# Fitting an antibody to the RecR Toprim domain

The surface this antibody covers is made of helices and adjoining loops, where exposed leucines lie among charged and polar side chains. It belongs to the Toprim domain of recombination protein RecR from Acidothermus cellulolyticus.

Target sequence: TVLCVVEEPKDVVAIEKTREFHGRYHVLGGAISPIDGIGPDDLRIRELLQRLADGTVKELILATDPNLEGEATATYLARLVKPLGVRVTRLASGLP

Starting antibody Fv: VH: QVQLVQSGAEVKKPGASVKVSCKAFGYTFTDYFMHWVRQAPGQGLEWVGWIDPEDGETNYAQKFQGRVTMTRDTSISTAYMELSRLRSDDTAVYYCARIPLGSPRLDIWGQGTMVTVSS VL: DIQMTQSPSSVSASVGDRVTIACRASESVLALLNWYQQRPGKAPQLLIYADTRRASGVPSRFSGSGSGTDFTLTINSLQPEDFATYYCQQLLRPPFTFGGGTKLEIK

All structures here, and all verdicts on whether an edit strengthens, weakens or preserves binding, are computed rather than measured. The prefixes H: and L: mark the antibody's heavy and light chains, and unprefixed residues belong to the target. Numbering is sequential along each chain. Each candidate is built from and compared with the current lead, initially the starting design.

## CDR-H3 and the surrounding loops

Problem: What happens when H:F33W, H:S103M, L:L30R and L:D51Q are combined?

Solution: The result is a large predicted loss, so the starting design stays. In that design, H:Phe33 lies against Lys82, Pro83 and Gly85, and H:Ser103 hydrogen-bonds to the Ala53 backbone. L:Leu30 meets Asp41, Ile45 and Leu49, while L:Asp51 forms a salt bridge with Arg46. The candidate cannot be placed reliably, but removing an acid and adding an arginine near Arg46 may turn attraction into repulsion.

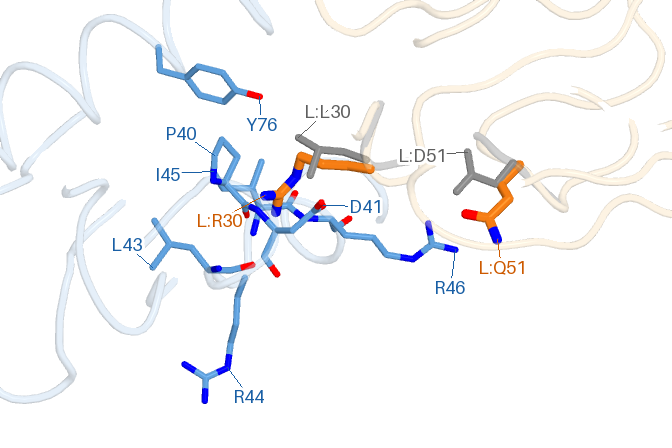
L:L30R and L:D51Q are overlaid on the earlier pose near Asp41, Ile45 and Arg46, with old side chains gray, new ones orange and target residues blue. Here and below, any dashes link polar atoms that lie close in one sampled model; the text follows the consensus of the predictions, so the two can differ.

Problem: How does the design respond to H:P104L and H:L106F, both in CDR-H3?

Solution: The pair brings a large predicted gain, and this candidate becomes the current lead. H:Pro104's contact with Leu84 disappears, and neither new side chain touches the target consistently. Instead, H:Leu101 now rests against Leu84 and forms a backbone-to-backbone hydrogen bond with it, while H:Tyr32 reaches Gly85. H:Phe33 gives up Gly85, H:Ile99 loosens from Leu84, and H:Glu57 loses its salt bridge to Lys82. The benefit therefore seems indirect, perhaps a reshaping of the loop, and cannot be assigned to either edit alone.

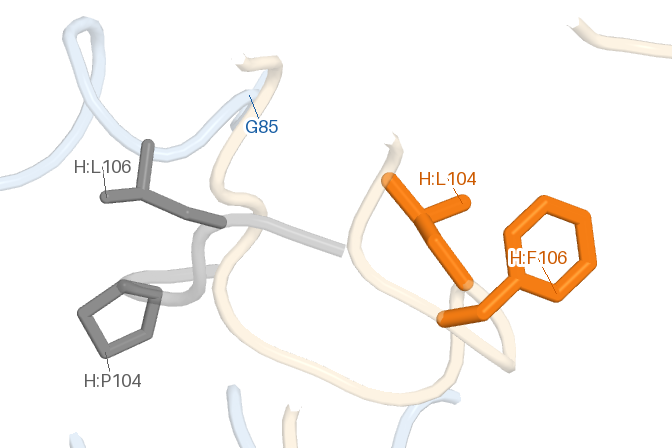
H:P104L and H:L106F are shown with Gly85, the old binder overlaid on the new pose.

Problem: What follows from H:F33Y, H:G102I, H:L104M and L:L32M?

Solution: They are predicted to be severely damaging and are dropped. In the current lead, H:Gly102 skims Leu52, Ala53 and Gly55, so a branched isoleucine may not fit. The edits also alter H:Phe33 beside Lys82 and Pro83, and L:Leu32 against Leu49 and Leu80. With no trustworthy model of the complex, the cause remains open.

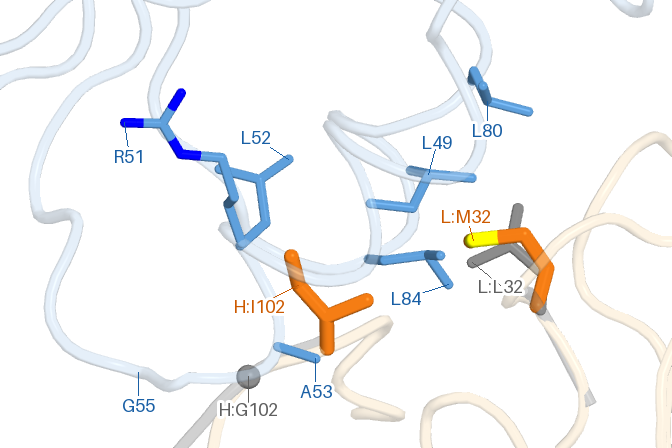
H:G102I and L:L32M are overlaid on the earlier pose near Leu49, Leu52, Ala53 and Leu80.

## The light chain and the helical face

Problem: How do L:L30Y, L:L32V, L:R53L and L:L92N fare?

Solution: A large predicted loss leaves the current lead in place. Its CDR-L1 residues L:Leu30 and L:Leu32 both cover Leu49, and L:Leu92 brushes Tyr76 and Leu80. In CDR-L2, L:Arg53 hydrogen-bonds to Gln50, lies over Ala53 and pairs with Asp54. The candidate's binding geometry is unresolved, but leucine cannot supply arginine's charge or side-chain hydrogen bonds.

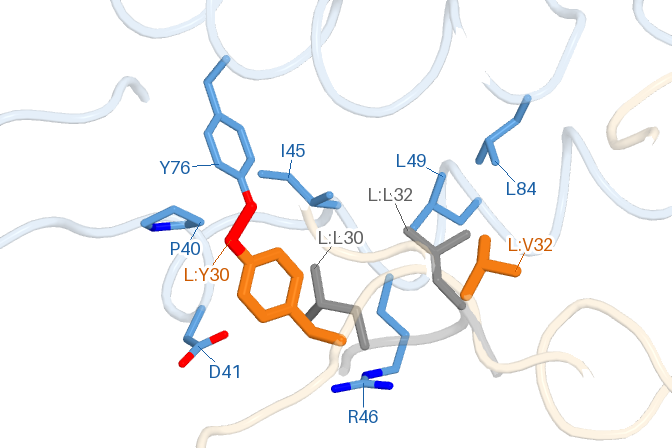
L:L30Y and L:L32V appear with Ile45, Arg46, Leu49 and Leu84.

Problem: What is the effect of H:P100G, H:S103R, L:A31S and L:L92P?

Solution: This set is predicted to be strongly damaging and is not kept. Locally, the light chain looks well served: L:Ser31 trades alanine's packing against Leu49 and Gln50 for hydrogen bonds with Arg46 and Gln50, and L:Pro92 meets Leu49, Leu80 and Leu84. However, L:Leu32 loses Leu80, and H:Arg103 finds no stable partner. H:Leu101 also releases Leu84, as H:Gly102 bonds to the Gly85 backbone. Replacing rigid proline with flexible glycine may let CDR-H3 slip.

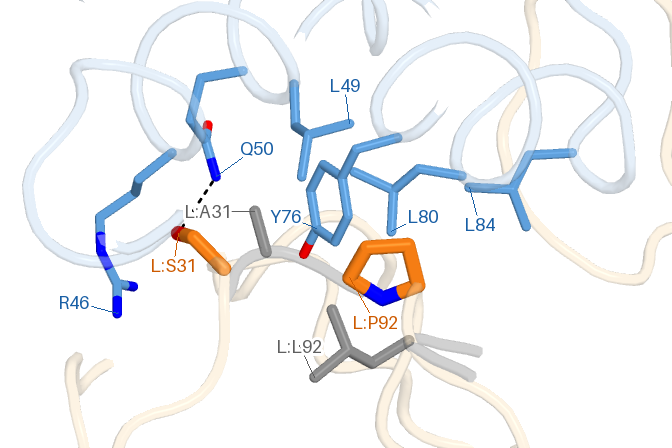
L:A31S and L:L92P are drawn with Arg46, Leu49, Gln50, Leu80 and Leu84.

Problem: Where do H:L104F, L:S28Y, L:L30N and L:Y49T take the design?

Solution: They give a predicted loss, and the current lead stands. Unlike the leucine it replaces, H:Phe104 settles among Leu49, Leu52, Ala53, Leu84 and Val86. L:Tyr28 and L:Asn30 make backbone hydrogen bonds to Arg46 and Gln50, respectively. Yet the antibody shifts, framework residue L:Tyr49's hold on Ala53 is gone, and H:Leu101 again leaves Leu84. New hydrophobic contact apparently does not repay what is displaced.

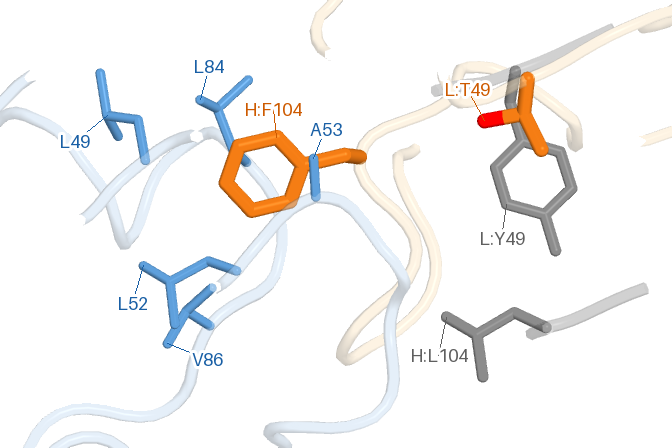
H:L104F and L:Y49T are shown near Leu52, Ala53 and Leu84, the old binder overlaid on the new pose.

Problem: What comes of H:F33D, L:L32I, L:A50Q and L:R53M?

Solution: The predicted loss is large, and nothing is carried forward. No dependable binding mode emerges, so only the old contacts offer clues. Aspartate removes the aromatic face against Pro83, and methionine cannot form a salt bridge with Asp54. Glutamine may also crowd Gln50 and Ala53, which the small L:Ala50 just reaches.

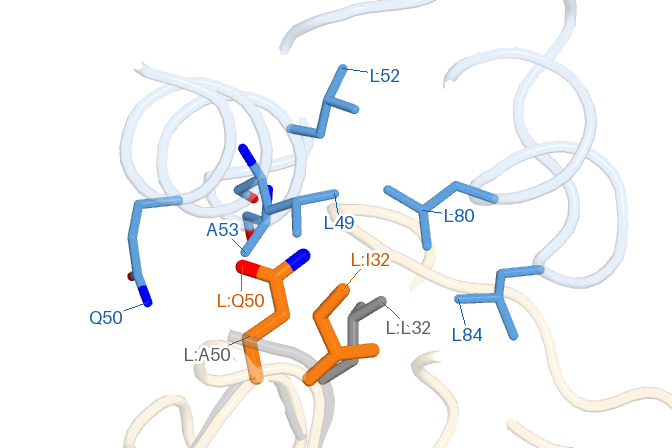
L:L32I and L:A50Q are overlaid on the earlier pose near Leu49, Gln50, Ala53 and Leu80.

Problem: How does a candidate with H:I99M, L:L30Y, L:R53L and L:L91I compare?

Solution: It shows a large predicted loss and is set aside. Its position on the target is uncertain. The edits remove L:Arg53's charge beside Asp54 and reshape the leucines that meet Leu49 and Leu84, so both polar and hydrophobic contacts may suffer.

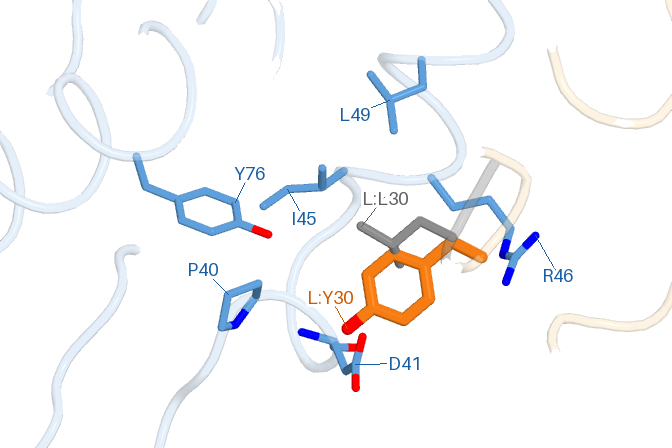
L:L30Y is overlaid on the earlier pose near Asp41, Ile45, Arg46 and Leu49.

## CDR-L3 and the edges of the site

Problem: What do H:G102S and L:L92N do together?

Solution: They are predicted to be damaging and are not adopted. H:Ser102 grazes the stretch from Leu52 to Gly55 much as glycine does. L:Asn92 keeps only a faint touch on Leu80, and L:Leu30 loses Leu49. A polar amide may suit this leucine patch poorly, though such small contact changes do not settle the cause.

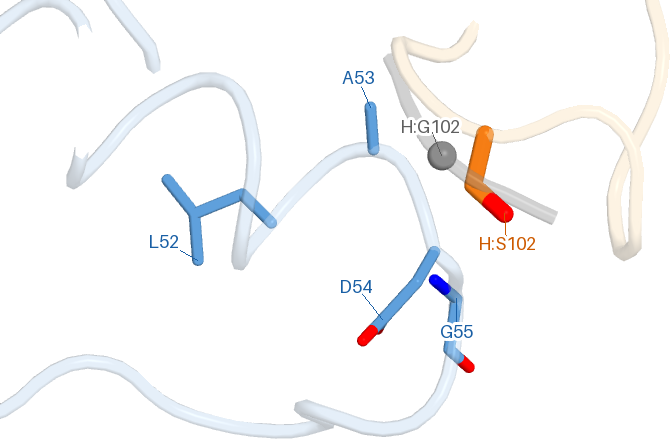
H:G102S is shown beside Leu52, Ala53, Asp54 and Gly55.

Problem: What happens with H:Y32Q, H:E57D, L:A31S and L:L92V?

Solution: A predicted gain makes this candidate the current lead, with all four edits retained. In CDR-L3, L:Val92 sits against Leu80, which leucine only brushes. L:Leu30 also reaches Leu80, and L:Ser28 hydrogen-bonds to Asp41. Meanwhile, L:Ser31 keeps Leu49 but not Gln50, H:Gln32 has less contact with Gly85, and the shorter H:Asp57 lacks glutamate's salt bridge to Arg79. Closer nonpolar packing around Leu80 plausibly outweighs these costs, although no edit is tested alone.

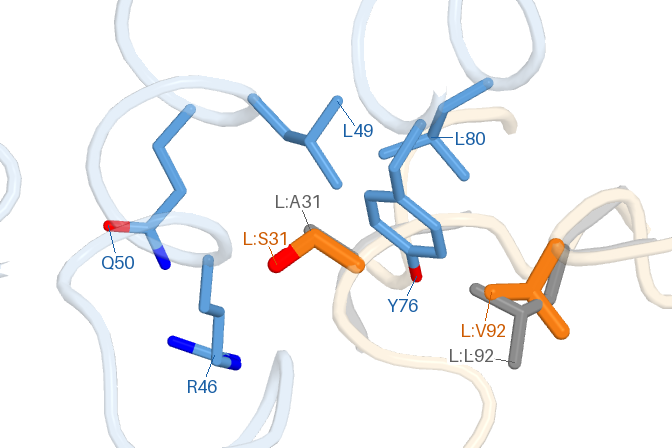
L:A31S and L:L92V appear with Leu49, Gln50, Tyr76 and Leu80.

Problem: How do H:F33W, H:G102T, H:F106K and the reversion L:S31A play out?

Solution: The combination is predicted to be highly damaging, so the current lead is unchanged. The complex cannot be modelled with confidence. Tryptophan may be too large for H:Phe33's place against Lys82 and Pro83, and threonine adds branching close to Ala53. H:Phe106 has no regular target contact, so any effect of lysine there is probably on the antibody's own structure.

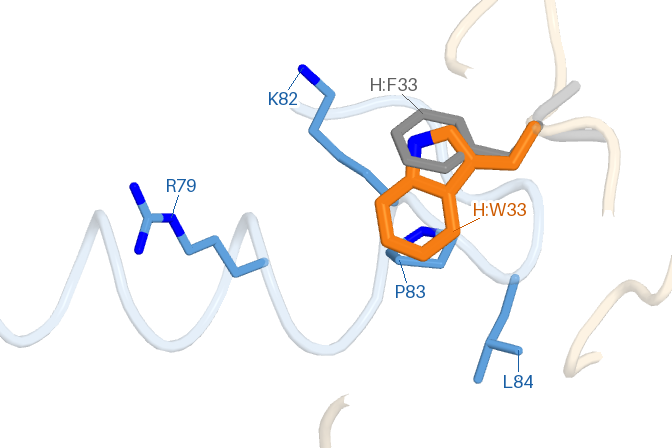
H:F33W is overlaid on the earlier pose near Arg79, Lys82, Pro83 and Leu84.

Problem: What is the effect of L:R53K with L:L91I?

Solution: The pair yields a predicted loss and is dropped. L:Ile91 still contacts Leu84. L:Lys53 preserves the Ala53 contact and the Asp54 salt bridge, but loses the hydrogen bond to the Gln50 backbone. This suggests that charge alone is insufficient: arginine's broad guanidinium group can span partners that lysine's single amino group may not.

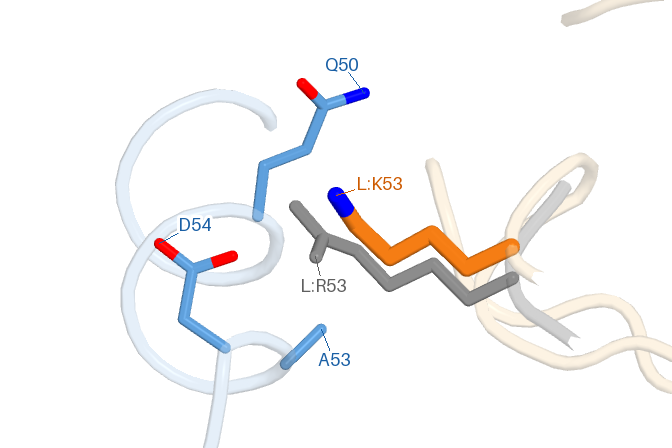
L:R53K is drawn with Gln50, Ala53 and Asp54.

Problem: How does the design respond to L:S28M and L:Y49R?

Solution: It suffers a large predicted loss, and neither edit is kept. In the current lead, L:Ser28 hydrogen-bonds to Asp41, while L:Tyr49 covers Ala53 and bonds to its backbone. No reliable placement is found for the candidate, but losing both hydroxyl groups and the aromatic ring may loosen the light chain's grip.

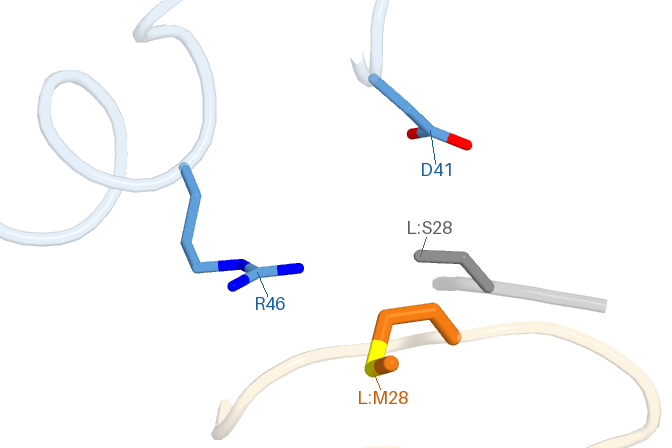
L:S28M is shown with Asp41 and Arg46.

## The heavy chain around Pro83 and Leu84

Problem: What follows from pairing H:F33I with H:P100G?

Solution: These edits are predicted to be damaging, and the current lead stays. In CDR-H1, H:Ile33 retains Pro83 but no longer reaches Lys82. H:Leu101 loses its packing against Ala53 and Leu84, along with its backbone hydrogen bond. In exchange, H:Ile99 meets Leu84, H:Leu104 meets Leu52, and H:Gly102 bonds to Gly85. The earlier candidate containing H:P100G rearranges similarly, suggesting that this proline holds the loop in register.

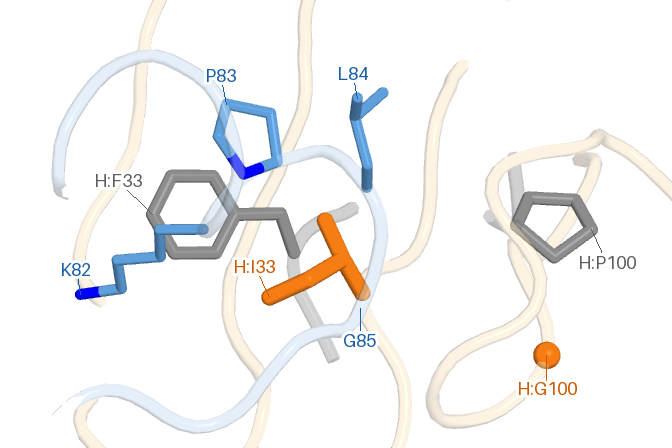
H:F33I and H:P100G appear with Lys82, Pro83, Leu84 and Gly85.

Problem: What about H:F33D with H:G102V?

Solution: The outcome is a large predicted loss, and both are discarded. The bound arrangement is too uncertain to inspect. Aspartate probably replaces the phenyl ring poorly against Pro83, even with Lys82 nearby, and valine may crowd glycine's approach to Leu52, Ala53 and Gly55.

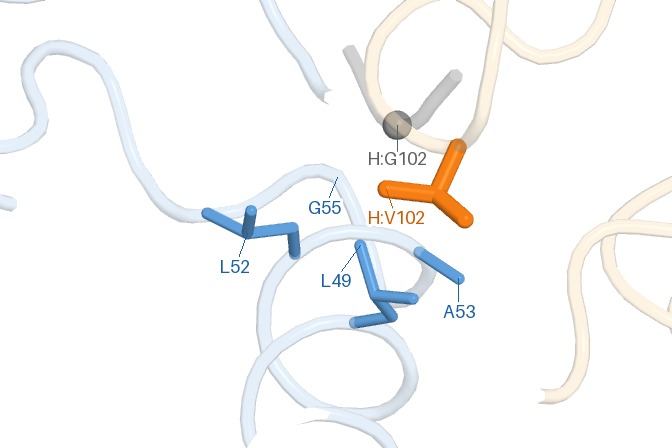
H:G102V is overlaid on the earlier pose near Leu52, Ala53 and Gly55.

Problem: How do H:I99F and L:R53Y fare?

Solution: They are predicted to be severely damaging and are left behind. H:Ile99 lightly touches Pro83 and Leu84, where a ring may lack room, and tyrosine cannot reproduce L:Arg53's salt bridge to Asp54. Both explanations are tentative because the candidate has no well-defined fit.

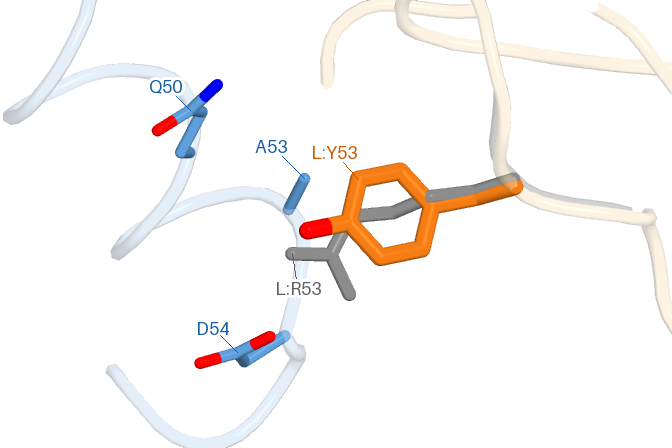
L:R53Y is overlaid on the earlier pose near Gln50, Ala53 and Asp54.

Problem: What comes of H:D31Q, H:L101M, H:G102F and L:Y49I?

Solution: A large predicted loss keeps the current lead in place. H:Asp31 only skirts Arg87, but the other edits converge on Ala53, changing the H:Leu101 and L:Tyr49 side chains that cover it and adding a ring beside it. That may spoil the fit, though no credible structure is available to check.

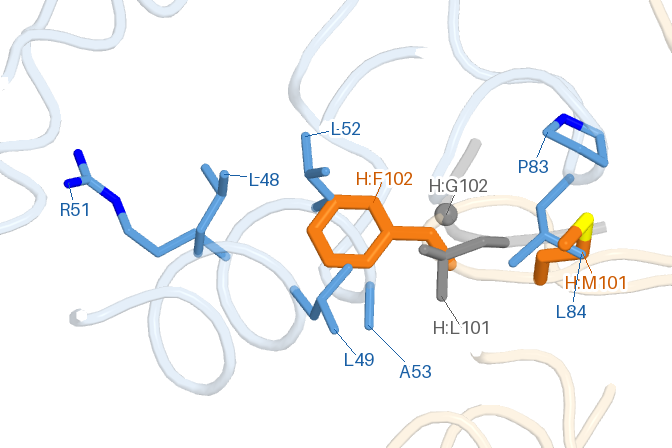
H:G102F and H:L101M are overlaid on the earlier pose near Leu52, Ala53, Pro83 and Leu84.

## The whole interface

The best design carries H:P104L and H:L106F together with H:Y32Q, H:E57D, L:A31S and L:L92V, for a large predicted gain over the start. Its interface is modelled with confidence.

Final sequence: VH: QVQLVQSGAEVKKPGASVKVSCKAFGYTFTDQFMHWVRQAPGQGLEWVGWIDPEDGDTNYAQKFQGRVTMTRDTSISTAYMELSRLRSDDTAVYYCARIPLGSLRFDIWGQGTMVTVSS VL: DIQMTQSPSSVSASVGDRVTIACRASESVLSLLNWYQQRPGKAPQLLIYADTRRASGVPSRFSGSGSGTDFTLTINSLQPEDFATYYCQQLVRPPFTFGGGTKLEIK

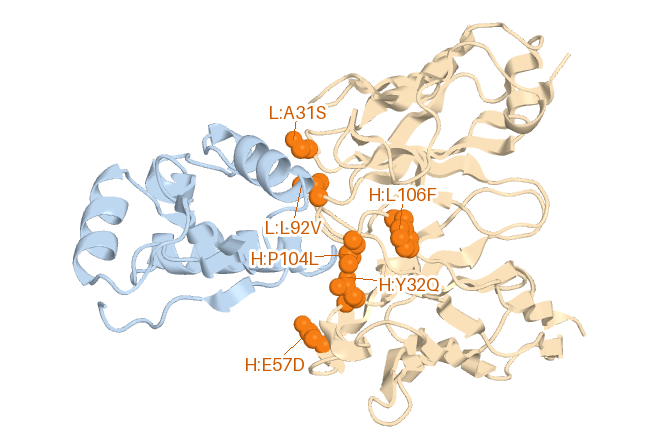
The final complex shows the target in pale blue, the binder in pale orange and the side chains that differ from the start as orange spheres.

The predictions favor aliphatic side chains over Leu49, Leu80 and Leu84, supplied by L:Leu30, L:Leu32, L:Leu91 and L:Val92. Around Pro83 they favor the aromatic rings of H:Phe33, H:Trp50 and L:Phe96, with H:His35 bonding to its backbone. In CDR-H3, the preferred arrangement joins the backbones of H:Leu101 and Leu84, apparently helped by rigid H:Pro100 and small H:Gly102. Polar partners complete the site: L:Ser28 with Asp41, L:Asp51 with Arg46, L:Tyr49 with the Ala53 backbone, and L:Arg53 with both Gln50 and Asp54.

Because every candidate combines edits, these preferences are inferences. The predictions argue against enlarging H:Gly102, against replacing H:Phe33, L:Tyr49 or L:Arg53, and against adding contacts at the cost of H:Leu101's hold on Leu84.